# Editing a minibinder against a nucleotidyltransferase domain-containing protein

Our target was a nucleotidyltransferase domain-containing protein from Actinomycetota.

Target sequence: MRRIKSSGSAKIISLDTKALREELEKMAGQLADQRDEVKAVYLIGSLARGDHTGFSDADILIILRDSDLNPIERIRTYIPYFDLPVGVDLLVYCDDEFNEILAQGNPMVEKMIRERQQLA

Starting minibinder: MEIREYTSEGYRFRFVKDEDGWDISEIVKDEEGKEIAKQITEEPYKSPQSLKAIVMQLVAYKKVLERR

This is the structural model for those sequences.
């Protein structure tokens, strides 16, 4: 006989999309302020579309003006700015890398452009 | 002790996982046509990001790098 009457914790998990978005904007702003190479930071994926499930990862797209780092080094450098109770996936491209794959008509890149919401 | 390889747009990457994380290499041919592995990671990679997402970023990176 288990009753989940104190479902306040469950409500917080499923209902705090606005709080999560506000935290992401704060974190992205700090990143852009502290890292001159950052051109823009976007929310993408299910959270940007609004079709997420309870504990969906936060998908973040970071566009850099330029970088000497390879993609693995970039992720390692920027992930500490996003300390969240949900998982965080970073996609990091230099501007010319993103433009390259966009010019080739990549459907995933086209979807990212359609759904992205700027955070910083 | 897990090994995965991905080929995308002519680029070939090898991912080797053990208890410390993933070592990532690109498989290329040297001047004599022999296959060699060029290590990309300096330390084991532990992020939960999917390997396909990493490959997509690596491919874009390589394409631009090779055009410069």
């Amino acid at each position: 006989m288990r009753r989940i009457k104190s479902s306040g914790s469950a409500k917080i998990i499923s209902l705090d999309t606005k709080a999560l978005r506000e935290e992401l904007e704060k974190m992205a702003g700090q990143l852009a302020d502290q890292r001159d190479e950052v051109k823009a930071v976007y929310l993408i994926g299910s959270l940007a579309r609004g079709d997420h499930t309870g504990f969906s990862d936060a998908d973040i797209l970071i566009i850099l003006r330029d970088s000497d780092l390879n993609p693995i080094e970039r992720i390692r450098t920027y992930i500490p700015y996003f300390d969240l109770p949900v998982g965080v996936d970073l996609l990091v491209y230099c501007d010319d890398e993103f433009n390259e794959i966009l010019a080739q008509g990549n459907p995933m890149v086209e979807k990212m452009i359609r759904e992205r919401q700027q955070l910083a | 002790m897990e090994i995965r390889e991905y080929t995308s747009e002519g680029y070939r990457f090898r991912f080797v996982k053990d208890e410390d994380g993933w070592d990532i290499s690109e498989i290329v041919k040297d001047e004599e046509g022999k296959e060699i592995a060029k290590q990309i990671t300096e330390e084991p990679y532990k992020s939960p990001q999917s390997l396909k997402a990493i490959v997509m970023q690596l491919v874009a990176y390589k394409k631009v790098l090779e055009r410069r």

Every structure and every effect on binding you will meet here was computed, not measured.

## Y61I and K63E

The first design changed the binder's helix, with Y to I at position 61 and K to E at position 63. The prediction flagged a possible large loss of affinity. Y61 had rested against target N70 and P71, while K63 had grazed target E100 and Q104. Afterward, the binder could not be placed reliably. Losing the ring or bringing a negative charge near E100 might have been responsible. The starting sequence remained the parent.

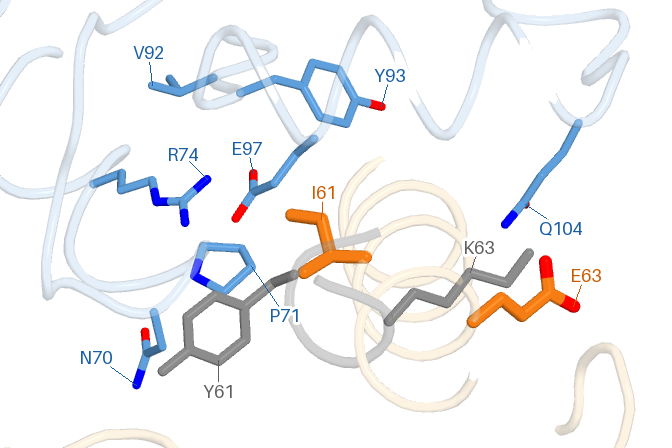
Y61I and K63E, old side chains in gray and new in orange, with target residues including N70, P71 and Q104 in blue. The close-ups each come from a single predicted structure, whose polar contacts are dashed; only those that persist from model to model count as bonds in the text.

## A53E and L58I

Next came A to E at position 53 and L to I at position 58. One would have expected this design to bind more weakly than the parent. Binder E53 reached target L91 and M108, but sat near target D89, where like charges probably repelled. I58 kept leucine's contact with target P71, while binder P44 lost its backbone hydrogen bond to target R76. Neither edit was kept.

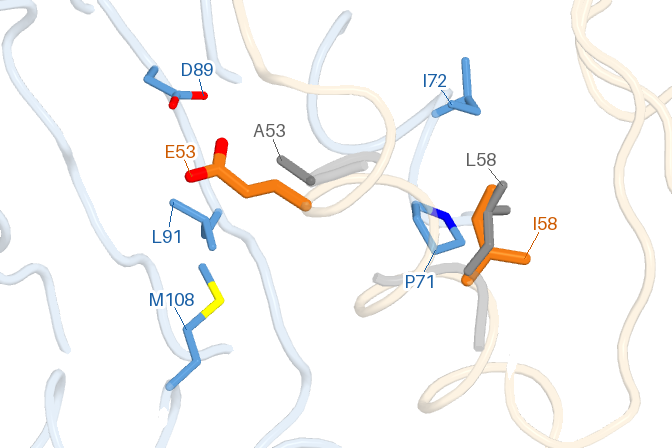
A53E and L58I beside target P71, D89, L91 and M108.

## Y45F and Y61W

As for Y to F at position 45 with Y to W at position 61, the modelled binding was tighter. In the binder's loop, F45 kept target I72 and I75 and added R76. On the helix, W61 covered target N70 and P71, as tyrosine had. Shedding a hydroxyl may have suited the greasy patch, or the broader ring may have covered the proline better. This design became the parent.

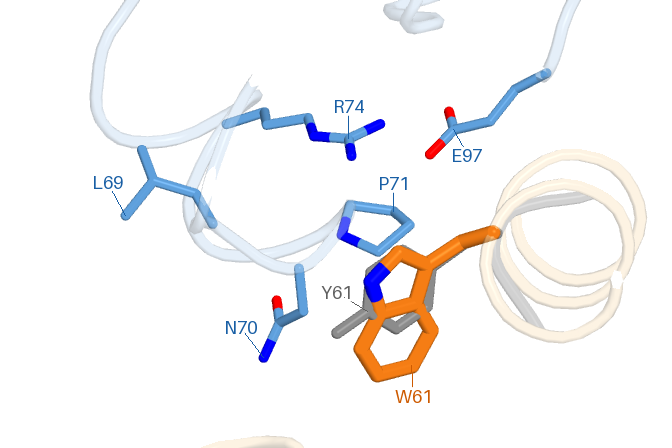
Y61W beside target L69, N70 and P71.

## E9N, F45A and W61Q

In this binder, E to N at position 9, F to A at position 45 and W to Q at position 61 sharply reduced predicted binding. N9 lost a faint contact with target Q104, and A45 only brushed target I72 and R76. Q61 left target N70 and P71 to lie against E97 and hydrogen bond to the L69 backbone. That bond was probably poor compensation for losing both rings. The parent stayed.

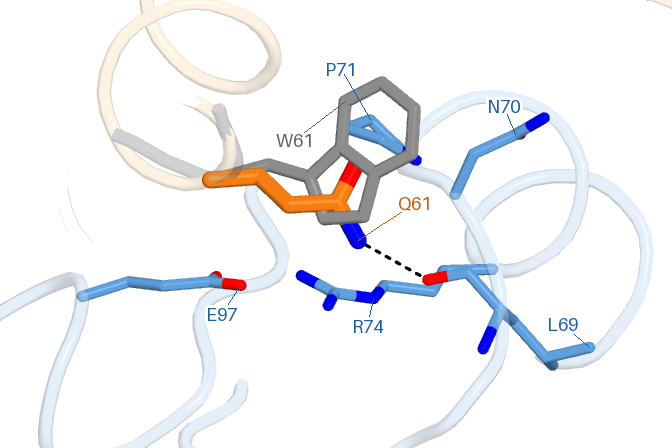
W61Q among target L69, N70, P71 and E97.

## F45Q and R67H

With F to Q at position 45 and R to H at position 67, the prediction pointed to a possible loss of affinity. Q45 held target I72 but let go of I75 and R76, and H67 gave up the salt bridge to target E100. Binder P44 also lost its backbone bond to R76. Either thinner packing or the missing charge pair could have mattered, and both edits were dropped.

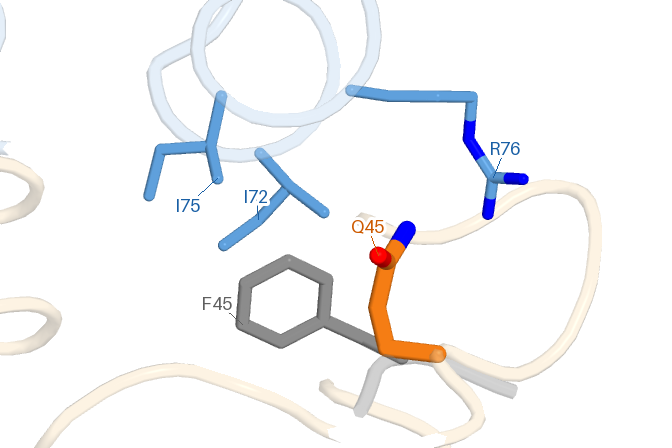
F45Q facing target I72, I75 and R76.

## A53L, Q57W and W61N

Now take A to L at position 53, Q to W at position 57 and W to N at position 61. This design was expected to bind far more weakly, and was set aside. In the parent, Q57 had nestled among target P71, L91 and Y93 and hydrogen bonded to the V92 backbone. Tryptophan may have disrupted that arrangement just as position 61 lost its ring, but there was no trustworthy structure to check.

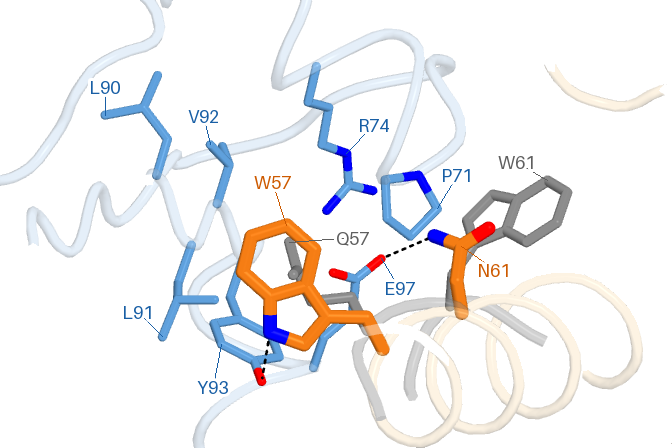
Q57W and W61N with target P71, L91, V92 and Y93.

## I54V and A60P

For I to V at position 54 with A to P at position 60, predicted binding was much like the parent's. V54 skimmed target I72, as isoleucine had. P60 kept target Y93 and added E97 and I101. Proline usually strains a helix, which perhaps offset the extra packing. The parent was retained.

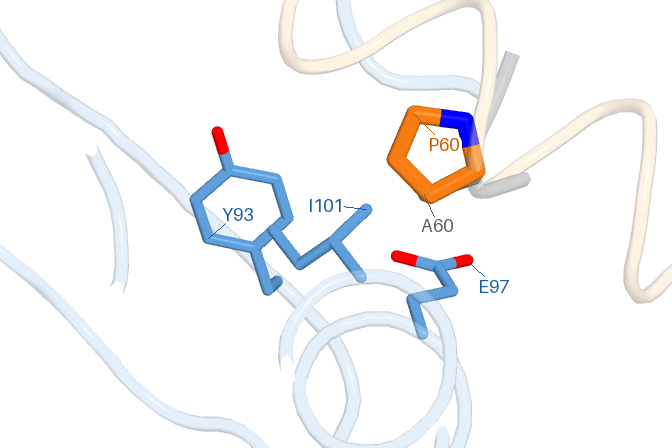
A60P beside target Y93, E97 and I101.

## L58F and K63R

Here, L to F at position 58 and K to R at position 63 reduced computed binding. F58 extended from target P71 to I72, while R63 turned a contact with target E100 into a salt bridge and reached Q104. However, binder I40 lost its backbone bond to target N70, and F45 slipped off target R76. The local gains may have come at the loop's expense, and neither edit went forward.

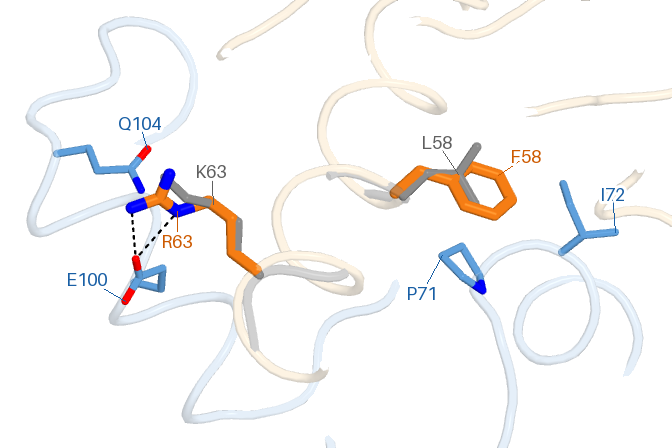
K63R and L58F with target P71, I72, E100 and Q104.

## Q57N and A60P

The pairing of Q to N at position 57 and A to P at position 60 registered as possibly neutral for predicted affinity. The shorter N57 lost target P71 and Y93, but kept L91 and hydrogen bonded to the backbones of L90 and V92. P60 again added target E97 and I101, and binder S50 and A53 engaged target D89. New contacts apparently balanced lost ones, leaving the parent in place.

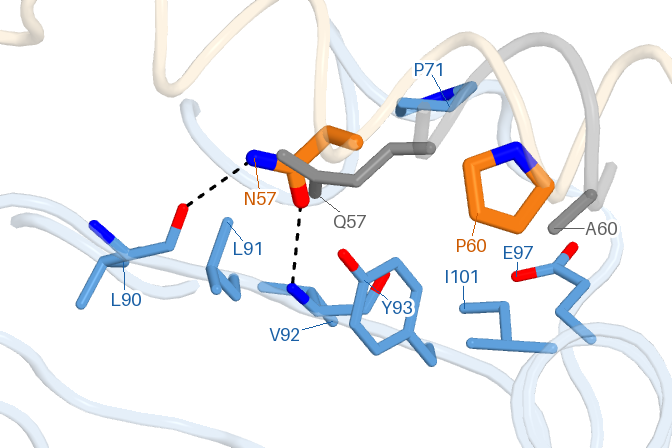
Q57N and A60P along target L90, L91, V92, Y93 and I101.

## I40S and A53W

After I to S at position 40 and A to W at position 53, one would have expected weaker binding. S40 preserved the bond to target N70, which ran through the backbone. W53 lay against target L91 and M108, where alanine had hardly reached L91, but binder F45 lost target R76. The bulky ring may have nudged the binder, though the contacts did not settle the cause. The parent stood.

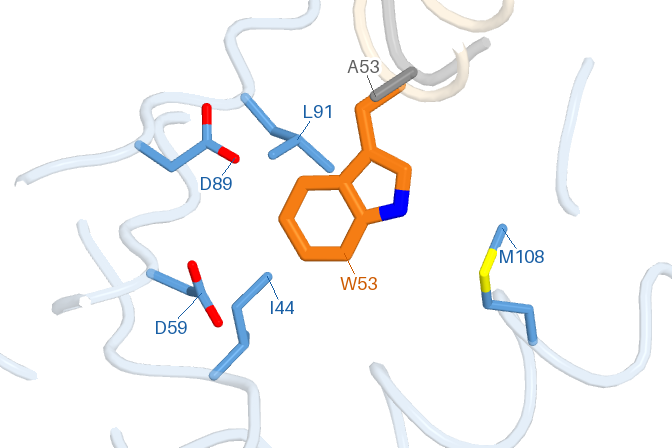
A53W near target D89, L91 and M108.

## L58F, A60R and R67Y

Turning to L to F at position 58, A to R at position 60 and R to Y at position 67, modelled binding was much looser. F58 traded target P71 for N70 and I72, R60 left target Y93 for M108, and Y67 exchanged the salt bridge with target E100 for contact with Q104. Binder Q57 also lost Y93. So many changed partners suggested a displaced helix, and the edits were discarded.

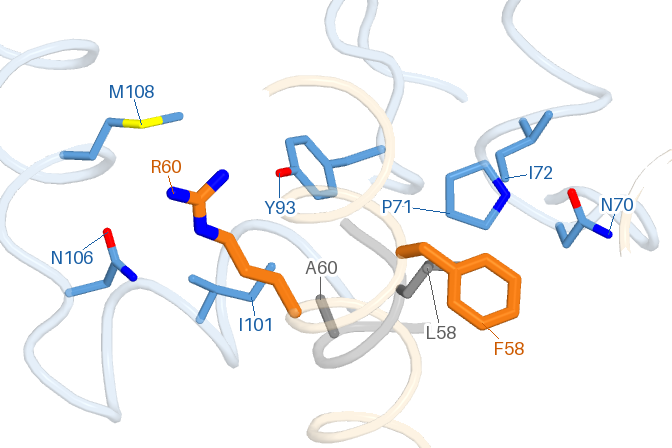
A60R and L58F with target N70, P71, I72, Y93 and M108.

## E9R, F45M and P48Y

Together, E to R at position 9, F to M at position 45 and P to Y at position 48 left predicted binding essentially unaltered. M45 retained only target I72, but R9 settled against target Q104 and Y48 found target I79. Those additions may have made up for the lost ring at position 45. The parent carried on.

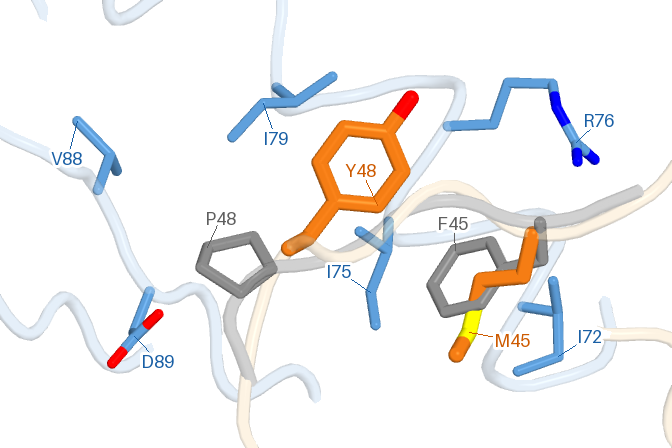
F45M and P48Y beside target I72, I75, R76 and I79.

## A53P and Q57Y

For A to P at position 53 with Q to Y at position 57, the prediction signalled a possible steep drop in affinity. Y57 kept the bond to the target's V92 backbone and packed more widely, reaching I75. But P53 made no lasting contact, binder A60 lost target Y93, and K63 lost target E100. The larger ring or the proline may have unseated the helix. Neither was kept.

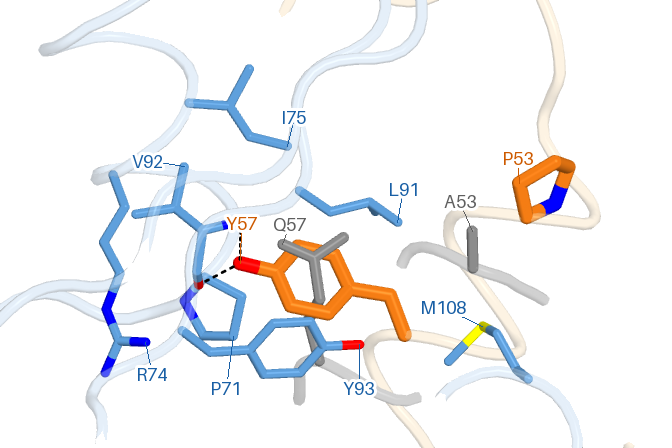
Q57Y and A53P among target I75, L91, V92 and Y93.

## E43L, L58I and K63Y

Consider E to L at position 43, L to I at position 58 and K to Y at position 63. Expected binding fell far below the parent's. The original residues had met target R76, P71 and E100, respectively, but the new design had no dependable placement. Contacts therefore could not explain the result, and the parent was unchanged.

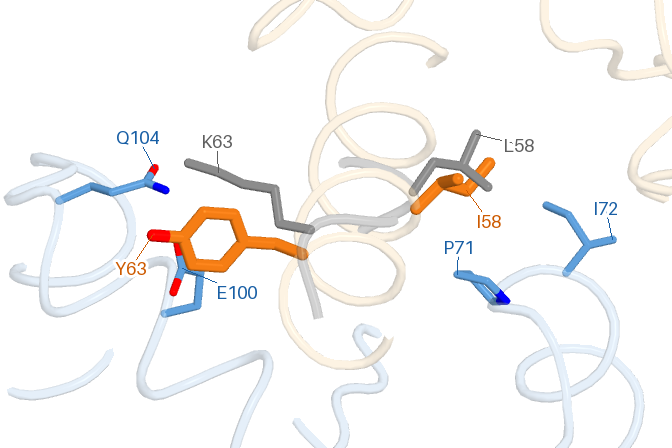
K63Y and L58I laid onto the parent's pose, with target P71, I72, E100 and Q104.

## E9Q, S47Y and A53I

As to E to Q at position 9, S to Y at position 47 and A to I at position 53, predicted binding was tighter. Q9 turned a glancing contact with target Q104 into a hydrogen bond. Y47 lay on target R76 and I79, where serine had found no steady partner, and I53 reached target L91 and M108. Binder S50 gained a backbone bond to target D89, although F45 stopped packing on R76 and Q49 on D89. Burying more nonpolar surface plausibly helped, but no edit was tested alone. All three passed into the new parent.

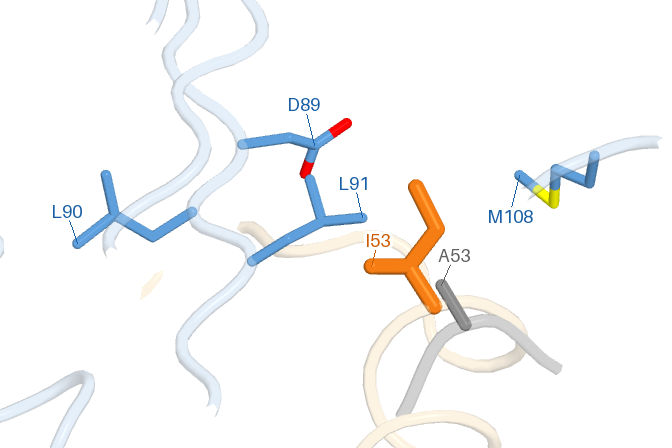
A53I beside target D89, L90, L91 and M108.

## E43D, Q49K and I53F

In that parent, E to D at position 43, Q to K at position 49 and I to F at position 53 lowered computed binding. D43 and F53 kept their predecessors' partners. K49 formed a salt bridge with target D57, but surrendered glutamine's hydrogen bonds to the target backbone at V88 and L90. Binder Y47 also swung from target R76 and I79 to D89. The charge pair seemingly did not repay the rearranged loop, so the parent stayed.

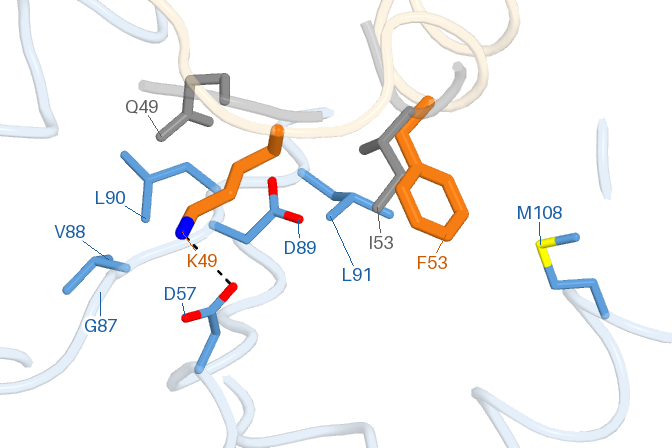
Q49K and I53F with target D57, V88, D89, L90 and M108.

## Q57K and K63Q

With Q to K at position 57 and K to Q at position 63, the prediction flagged a possible large affinity loss. Q57 had hydrogen bonded to the target backbone at L90 and V92, and K63 had paired with target E100. No reliable complex emerged afterward. Lysine probably could not replace an amide that both donates and accepts hydrogen bonds, and Q63 lacked the charge for a salt bridge. Both edits were dropped.

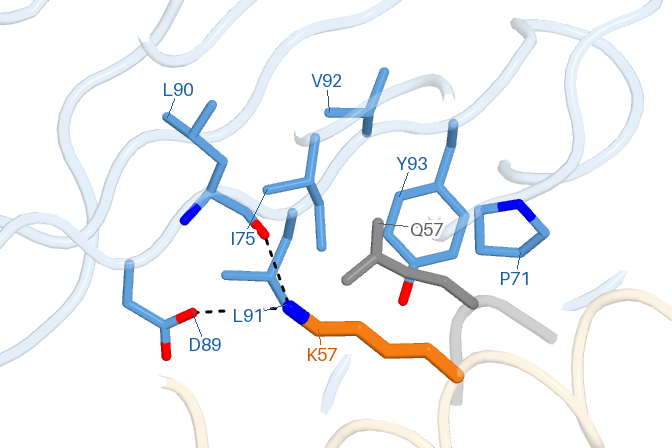
Q57K with target P71, L90, L91, V92 and Y93.

## What the predictions favored

The best design overall carried Q9, F45, Y47, I53 and W61, and was predicted to bind far better than the start, with a confidently modelled interface.

Its sequence: MEIREYTSQGYRFRFVKDEDGWDISEIVKDEEGKEIAKQITEEPFKYPQSLKIIVMQLVAWKKVLERR

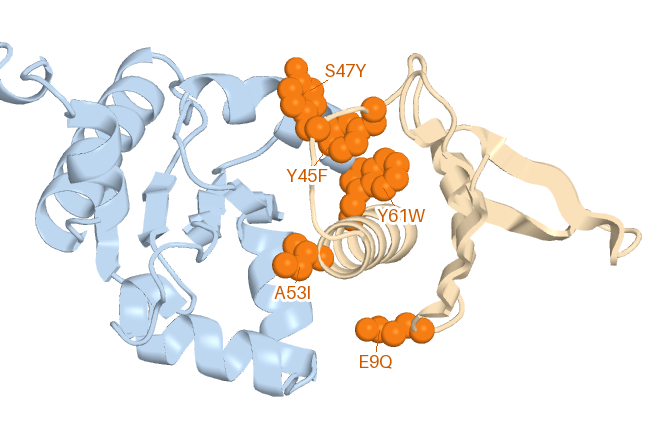
The whole complex, with the target pale blue, the binder pale orange and side chains that differ from the start as orange spheres.

So what did this target want? Edits always came in groups, so preferences at single positions remained inferences. The predictions favored aromatic cover for the target's stretch from N70 to I79, supplied by binder F45, Y47 and W61. Along the target's strand from V88 to V92, they favored neutral amides at binder positions 49 and 57 that hydrogen bonded to the backbone. Asparagine was tolerated at 57, whereas designs with tryptophan, tyrosine or lysine there fared far worse.

On the binder's helix, they favored a medium-sized hydrophobic residue at 53 against target L91 and M108, leucine at 58, a small residue at 60 and lysine at 63 facing target E100. They argued against small or polar replacements at 45 and 61, an acid near target D89, and extra bulk at 58 and 60, which brought new contacts in designs that lost established ones.